Editing a nanobody against a bacterial MIP18 family-like protein

The starting design is a nanobody that sits against a mostly loop-built surface of a bacterial MIP18 family-like domain-containing protein, using all three CDRs and part of its framework. All structures and effects on binding here are model predictions, with no experiment behind them.

Target sequence: MDFQDVPFYKDIEDPALSPLERAVIEALKSVYDPEIPVDIYELGLIYHIDCDTVAKKVIVYMTLTAPGCPVAGVMPDWVKEAIEKVDGVSDCTVEMVWDPPWTMEMMSLRAKIDLNMI

Starting nanobody: QVQLQESGGGLVQAGGSLRLSCAASGNTFSTHLMGWYRQAPGKEREFVAAIAAEGSTNYADSVKGRFTISRDNAKNTVYLQMNSLKPEDTAVYYCASIFDLYWGQGTQVTVSS

Co-folded model of the target and the binder:
């Protein structure tokens, strides 16, 4: 998959969001790197979300702020667990993506505000 | 906890230049997103510039084109090159570990007219 338009970011109030997409985004916003006081969704770590409502399967494509991050081994499990608690999801697969690498421009406006960067 | 030590502040005439340095010690994630903030007397601390480990940068509008942030990852050191200085740039400049919401002790920059 080619990740040209990263990160995946939609305002939770976007009327074009399906109910499943909104619930998945809310689940992602509950997940944090313990060392960073911004959730992974606002941090811009989510590159793509594929929701299959018939199969009840979600595939999340995501990255980390650096490949050597201490949580690289466990963050996928946390994301999987959070999304699998969403009604209408029976299985979540998390695919780690390293190209393109994360940059600070991927952070949402909200994340930059919370980090005192504007 | 990360440790931050700023240096390079001083007195400079308007139009001049100054280079600040920040030596950081800590693990990789504590130094991943580094930056500079400043606080003038009677004002709130404000964002100046940020740099991520991979080299991407962000600047406050008031310093764009005049200030350049850079880093040497091998030395865990962050720099702020300040050119075309103005009296309005007079402030204490703080190095920051942005993800930790942590600031150093600061270094004084005074720009005389």
């Amino acid at each position: 998959m080619d990740f040209q338009d990263v990160p995946f970011y939609k305002d939770i109030e976007d009327p074009a969001l399906s109910p499943l997409e909104r619930a998945v985004i809310e689940a992602l916003k509950s997940v944090y790197d313990p060392e960073i006081p911004v959730d992974i969704y606002e941090l811009g770590l989510i590159y793509h979300i594929d929701c299959d409502t018939v199969a009840k399967k979600v595939i999340v494509y995501m990255t980390l702020t650096a490949p050597g991050c201490p949580v690289a081994g466990v963050m996928p499990d946390w994301v999987k667990e959070a999304i699998e608690k969403v009604d209408g999801v029976s299985d979540c697969t998390v695919e780690m993506v390293w190209d393109p690498p994360w940059t600070m421009e991927m952070m949402s406006l909200r994340a930059k505000i919370d980090l005192n960067m504007i | 906890q990360v440790q931050l030590q700023e240096s390079g502040g001083g007195l400079v005439q308007a139009g001049g230049s100054l280079r600040l340095s920040c030596a950081a010690s800590g693990n990789t994630f504590s130094t991943h997103l580094m930056g500079w903030y400043r606080q003038a007397p009677g004002k709130e601390r404000e964002f100046v510039a940020a740099i991520a480990a991979e080299g991407s940068t962000n600047y406050a509008d008031s310093v764009k084109g005049r200030f350049t942030i850079s880093r040497d990852n091998a030395k865990n050191t962050v720099y702020l090159q300040m050119n075309s200085l103005k009296p309005e740039d007079t402030a204490v400049y703080y190095c920051a570990s942005i993800f930790d919401l942590y600031w150093g002790q600061g270094t004084q920059v005074t720009v005389s007219s």

Numbering runs sequentially along each chain, rather than by an antibody scheme. In CDR1, the binder's Phe29 rests on target Glu35, and His32 hydrogen-bonds to the backbone of target Thr65. Binder Leu33, Phe47, Ala50 and Ile98 gather around the target's Met104 and Met117, while framework Tyr37 bonds to the backbone of target Leu115 and Asn116. In CDR3, Phe99 lies against target Ile36, Leu43, Thr65 and Leu115. Each step edits the parent sequence, meaning the best design so far.

The first step makes F29H and H32Y in CDR1, and the pair is computed to be favorable. Binder His29 keeps phenylalanine's contact with target Glu35 and adds Cys69 and Pro70. Binder Tyr32 preserves the bond to the target's Thr65 backbone and the contact with Ala66, and also reaches Trp102. A more polar ring plausibly suits the acidic neighborhood of position 29, and a longer ring extends the reach of position 32, though their contributions cannot be separated. Both edits enter the parent sequence.

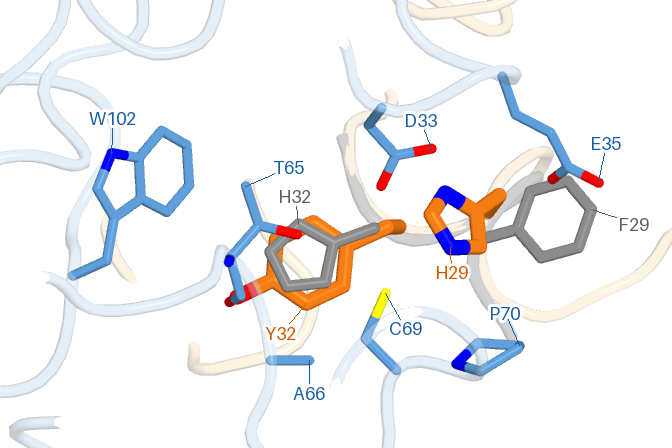
F29H and H32Y near target Glu35, Thr65, Cys69, Pro70 and Trp102, with old side chains gray, new ones orange and target residues blue. These views use one predicted model apiece and draw its polar contacts as dashes; the text goes by what most predictions agree on, which may be fewer bonds.

Next come L33I in CDR1 and A50V in CDR2, also computed to be favorable. In the parent, binder Leu33 contacts only target Met104, whereas isoleucine meets Met117 as well. Binder Val50 stays on Met104 with more hydrocarbon than alanine offers, so together the branched side chains may fit the flexible methionines more snugly.

Contacts shift elsewhere too. Binder Phe47 gains target Ile118, Ala52 gains Met104, and Glu54 bonds to the Met104 backbone. Meanwhile binder Tyr32 loses target Ala66, and Tyr37 and Leu101 lose their hold on Leu115. The benefit may owe something to this resettling, and both edits are carried forward.

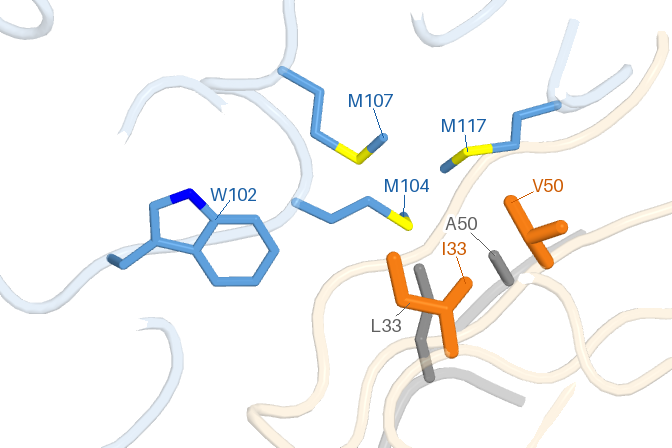
L33I and A50V beside target Trp102, Met104, Met107 and Met117.

H29K with T57Y is computed to be unfavorable. In the current parent, binder His29 hydrogen-bonds to target Asp33 besides contacting Glu35, Cys69 and Pro70, but lysine retains only Glu35. Binder position 57 just grazes target Met104 and Glu105 as either threonine or tyrosine. A positive charge near acidic residues thus seems a poor substitute for the ring's fit. The parent is kept.

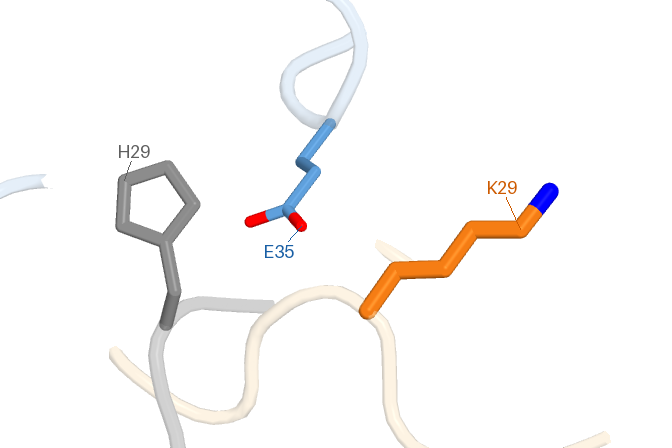
H29K beside target Glu35, with the old binder superimposed on the new pose.

For N27V and S30L, the computed effect is strongly unfavorable. Binder Asn27 and Ser30 only brush target Glu35, and the variant has no reliable placement on the target, so its new contacts cannot be read. Greasy side chains may be ill suited to this acidic edge, but such faint contacts do not explain so large a loss.

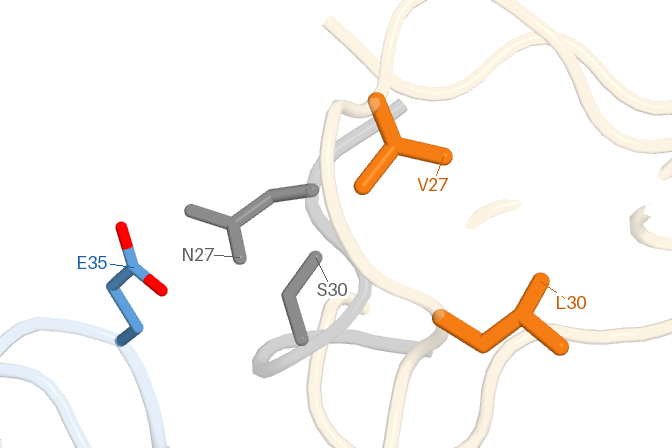
N27V and S30L near target Glu35, with the variant overlaid on the parent's pose.

Combining N58M with F99W is computed to be highly unfavorable, leaving the binding arrangement uncertain. In the parent, binder Asn58 hydrogen-bonds to the backbone of target Met117, and Phe99 nestles against target Ile36, Pro37, Leu43 and Leu115. Methionine lacks asparagine's amide, and tryptophan may be too bulky for that hydrophobic patch. Either could be responsible.

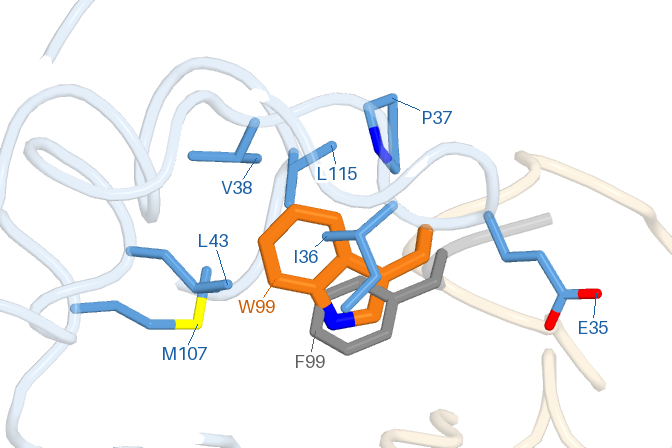
F99W overlaid on the parent's pose, among target Ile36, Pro37, Leu43 and Leu115.

The step to S30T and N58K is computed to be very unfavorable, with no dependable pose. Threonine adds just a methyl group where binder Ser30 skims target Glu35. Lysine replaces the short amide that bonds to the target's Met117 backbone with a long, charged chain. That makes position 58 the likelier cause, although it is not tested alone.

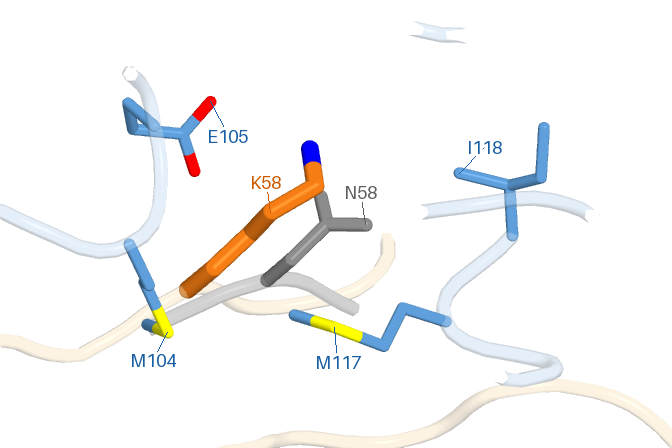
N58K near target Met104, Glu105, Met117 and Ile118.

In CDR3, F99G and L101Q together are computed to be sharply unfavorable, and the model cannot settle on a complex. Glycine removes the ring that covers the target's patch around Ile36 and Leu115, and it may loosen the loop. Glutamine puts a polar group where binder Leu101 lies on target Pro37. Both edits give up hydrophobic surface.

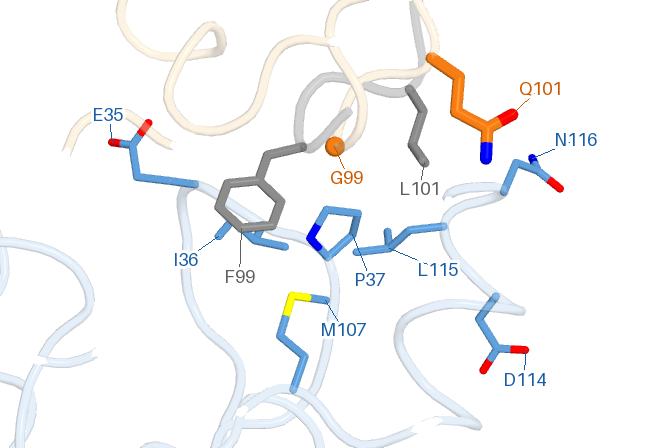
F99G and L101Q facing target Ile36, Pro37 and Leu115.

Y32L and I98F come out strongly unfavorable in the computation, without a trustworthy pose. Binder Tyr32 bonds to the target's Thr65 backbone and leans on Trp102, and leucine offers neither a polar group nor a ring. Binder Ile98 fits against target Leu115 and Met117, where a rigid phenyl ring may be hard to accommodate.

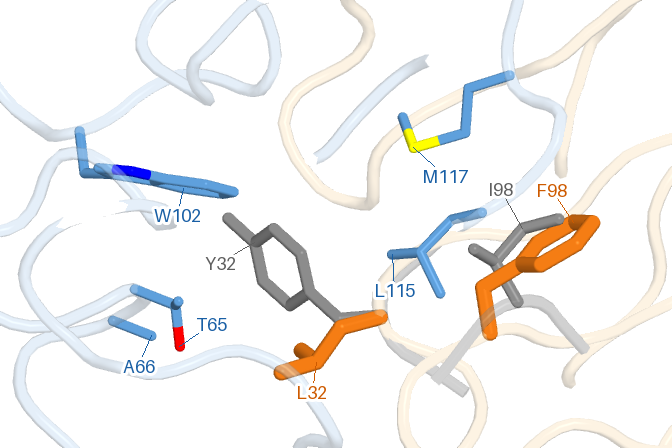
Y32L and I98F overlaid on the parent's pose, near target Thr65, Trp102, Leu115 and Met117.

A large unfavorable effect is computed for I33M with F99L, and the docking becomes unclear. Both edits stay hydrophobic. However, methionine trades binder Ile33's compact branch for a flexible chain against target Met104 and Met117, while leucine lacks the broad face that Phe99 presents to target Ile36 and Leu115. Shape appears to matter as well as greasiness.

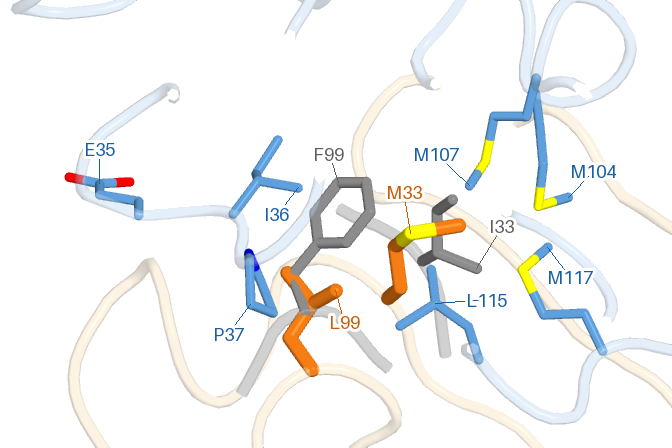
I33M and F99L with target Ile36, Pro37, Met104, Leu115 and Met117.

Y32N and I33V, neighbors in CDR1, are computed to be deeply unfavorable and yield no convincing pose. Asparagine can form hydrogen bonds, but may be too short to replace binder Tyr32 at target Thr65 and Trp102. Valine is one carbon smaller than the isoleucine that spans the target's Met104 and Met117. Shrinking both could leave gaps.

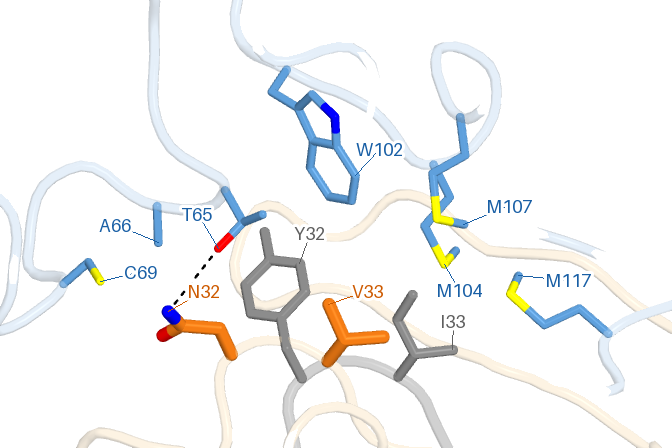
Y32N and I33V near target Thr65, Trp102, Met104 and Met117.

With H29L and S56M, the computed outcome is very unfavorable and the binder's position is unresolved. Leucine cannot reproduce the hydrogen bond from binder His29 to target Asp33. Binder Ser56 now makes only glancing contact with target Met104, so the parent's contacts say little about what methionine does there.

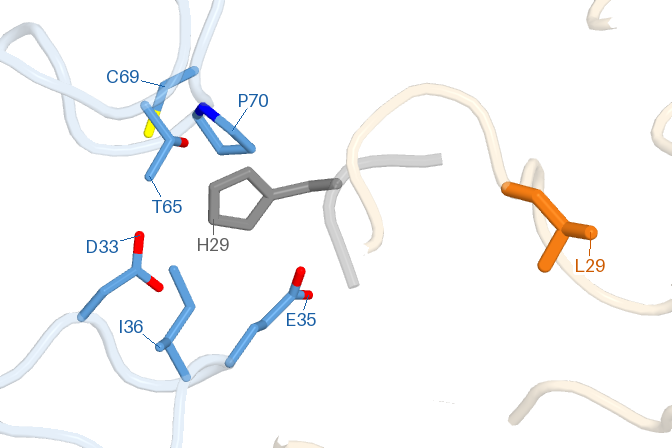
H29L overlaid on the parent's pose, beside target Asp33, Glu35, Cys69 and Pro70.

The CDR2 pair E54I and N58R is computed to be heavily unfavorable, with no credible placement. Binder Glu54 rests on target Thr103 and bonds to the backbone of Met104, a bond that isoleucine's side chain cannot make. Arginine is rich in hydrogen-bond donors, but is probably too long to stand in for binder Asn58 at the target's Met117 backbone.

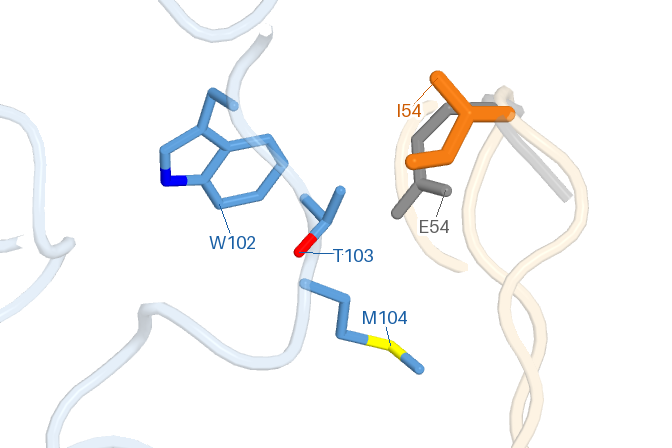
E54I overlaid on the parent's pose, next to target Trp102, Thr103 and Met104.

At the same positions, E54S and N58A are likewise computed to be strongly unfavorable, and the pose is again uncertain. Serine may fall short of the target's Met104 backbone, and alanine has no polar group for that of Met117. Both longer and shorter replacements for binder Asn58 have now fared badly, suggesting that its amide and length matter, though each came with another edit.

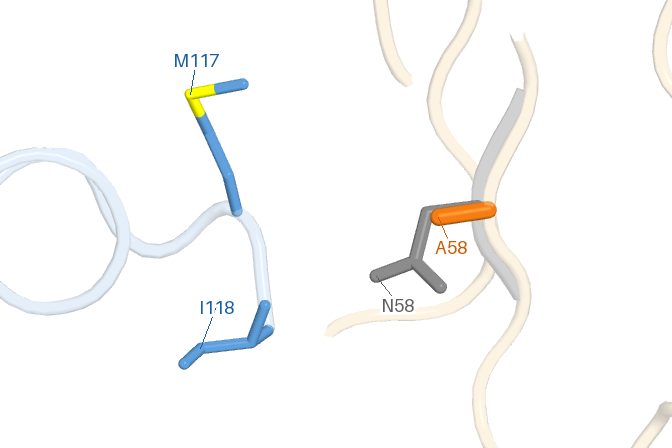
N58A overlaid on the parent's pose, beside target Met117 and Ile118.

Pairing H29F with E54S is computed to be unfavorable by a wide margin, leaving no clear complex. Phenylalanine restores the binder's original ring but cannot hydrogen-bond to target Asp33, while serine shortens the side chain that reaches target Thr103 and Met104. Polar attachments in two separate loops are probably weakened at once.

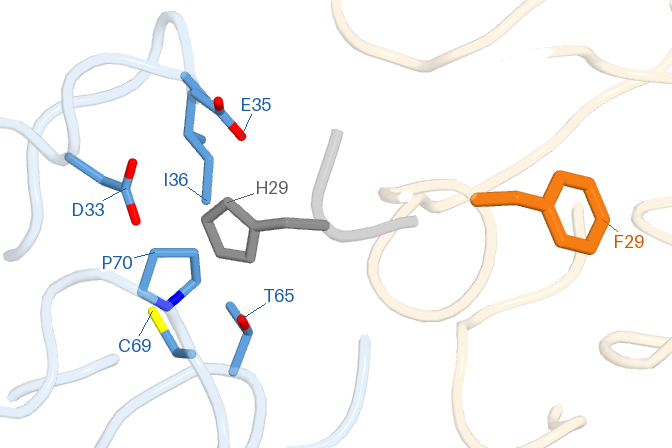
H29F overlaid on the parent's pose, near target Asp33, Glu35, Cys69 and Pro70.

S56G with F99Y gives a severely unfavorable computed result and no reliable pose. Binder Ser56 hardly meets target Met104, though glycine could make CDR2 floppier. Tyrosine adds a hydroxyl to the ring lying on target Ile36, Pro37, Leu43 and Leu115, where it may lack room or a bonding partner. Like the other replacements at binder position 99, it changes a nonpolar shape that seems well matched.

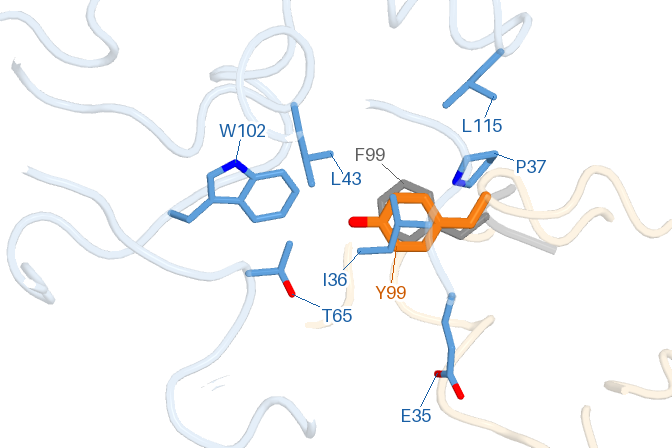
F99Y overlaid on the parent's pose, among target Ile36, Pro37, Leu43 and Leu115.

H29F with L101I is computed to be strongly unfavorable, and the binding mode is undetermined. Phenylalanine again forfeits the bond to target Asp33, and isoleucine moves the branch point of the side chain resting on target Pro37. Since the starting design accommodates Phe29, these contacts do not fully explain the size of the loss.

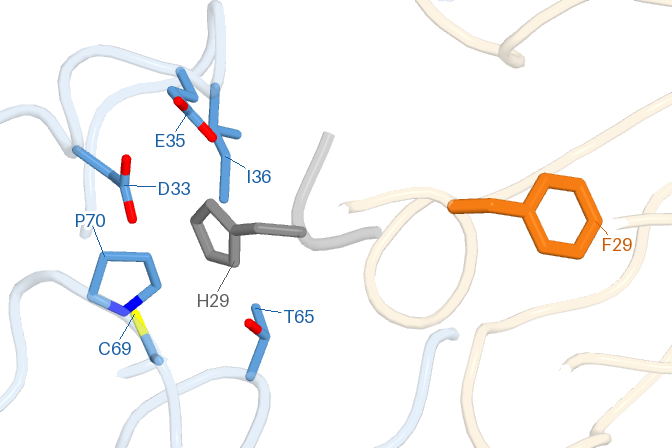
H29F overlaid on the parent's pose, with target Asp33, Glu35, Ile36 and Pro70.

The best design overall is the parent sequence from the second step, carrying F29H, H32Y, L33I and A50V. It is computed to be more favorable than the start, and its interface is predicted with confidence.

Final nanobody: QVQLQESGGGLVQAGGSLRLSCAASGNTHSTYIMGWYRQAPGKEREFVAVIAAEGSTNYADSVKGRFTISRDNAKNTVYLQMNSLKPEDTAVYYCASIFDLYWGQGTQVTVSS

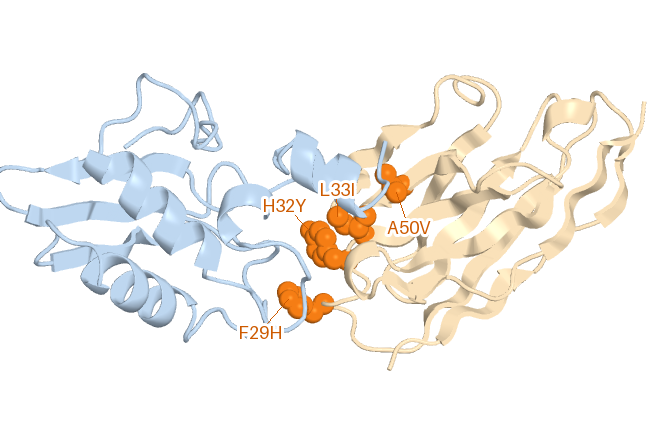
The whole final complex, with the target pale blue, the binder pale orange and side chains that differ from the start as orange spheres.

Against this target, the predictions favor closely fitted hydrophobic side chains bordered by well-placed hydrogen bonds. Binder Ile33, Phe47, Val50, Ala52 and Ile98 cover the region around target Met104 and Met117, with compact branched residues favored at 33 and 50. Phe99 supplies a plain aromatic ring for target Ile36, Pro37, Leu43 and Leu115, with Leu101 alongside on Pro37.

Around these, the favored binder has polar rings in CDR1: His29 for target Asp33 and the nearby Glu35, Cys69 and Pro70, and Tyr32 for Thr65 and Trp102. Binder Glu54, Asn58 and Tyr37 bond to the target's backbone at Met104, Met117 and Asn116, respectively. Because every edit came in a pair, the preferences at single positions remain inferences. With that caveat, the predictions argue against resizing Phe99 or adding a hydroxyl to it, changing the reach of the hydrogen-bonding side chains, and placing purely greasy residues beside the target's acidic loop.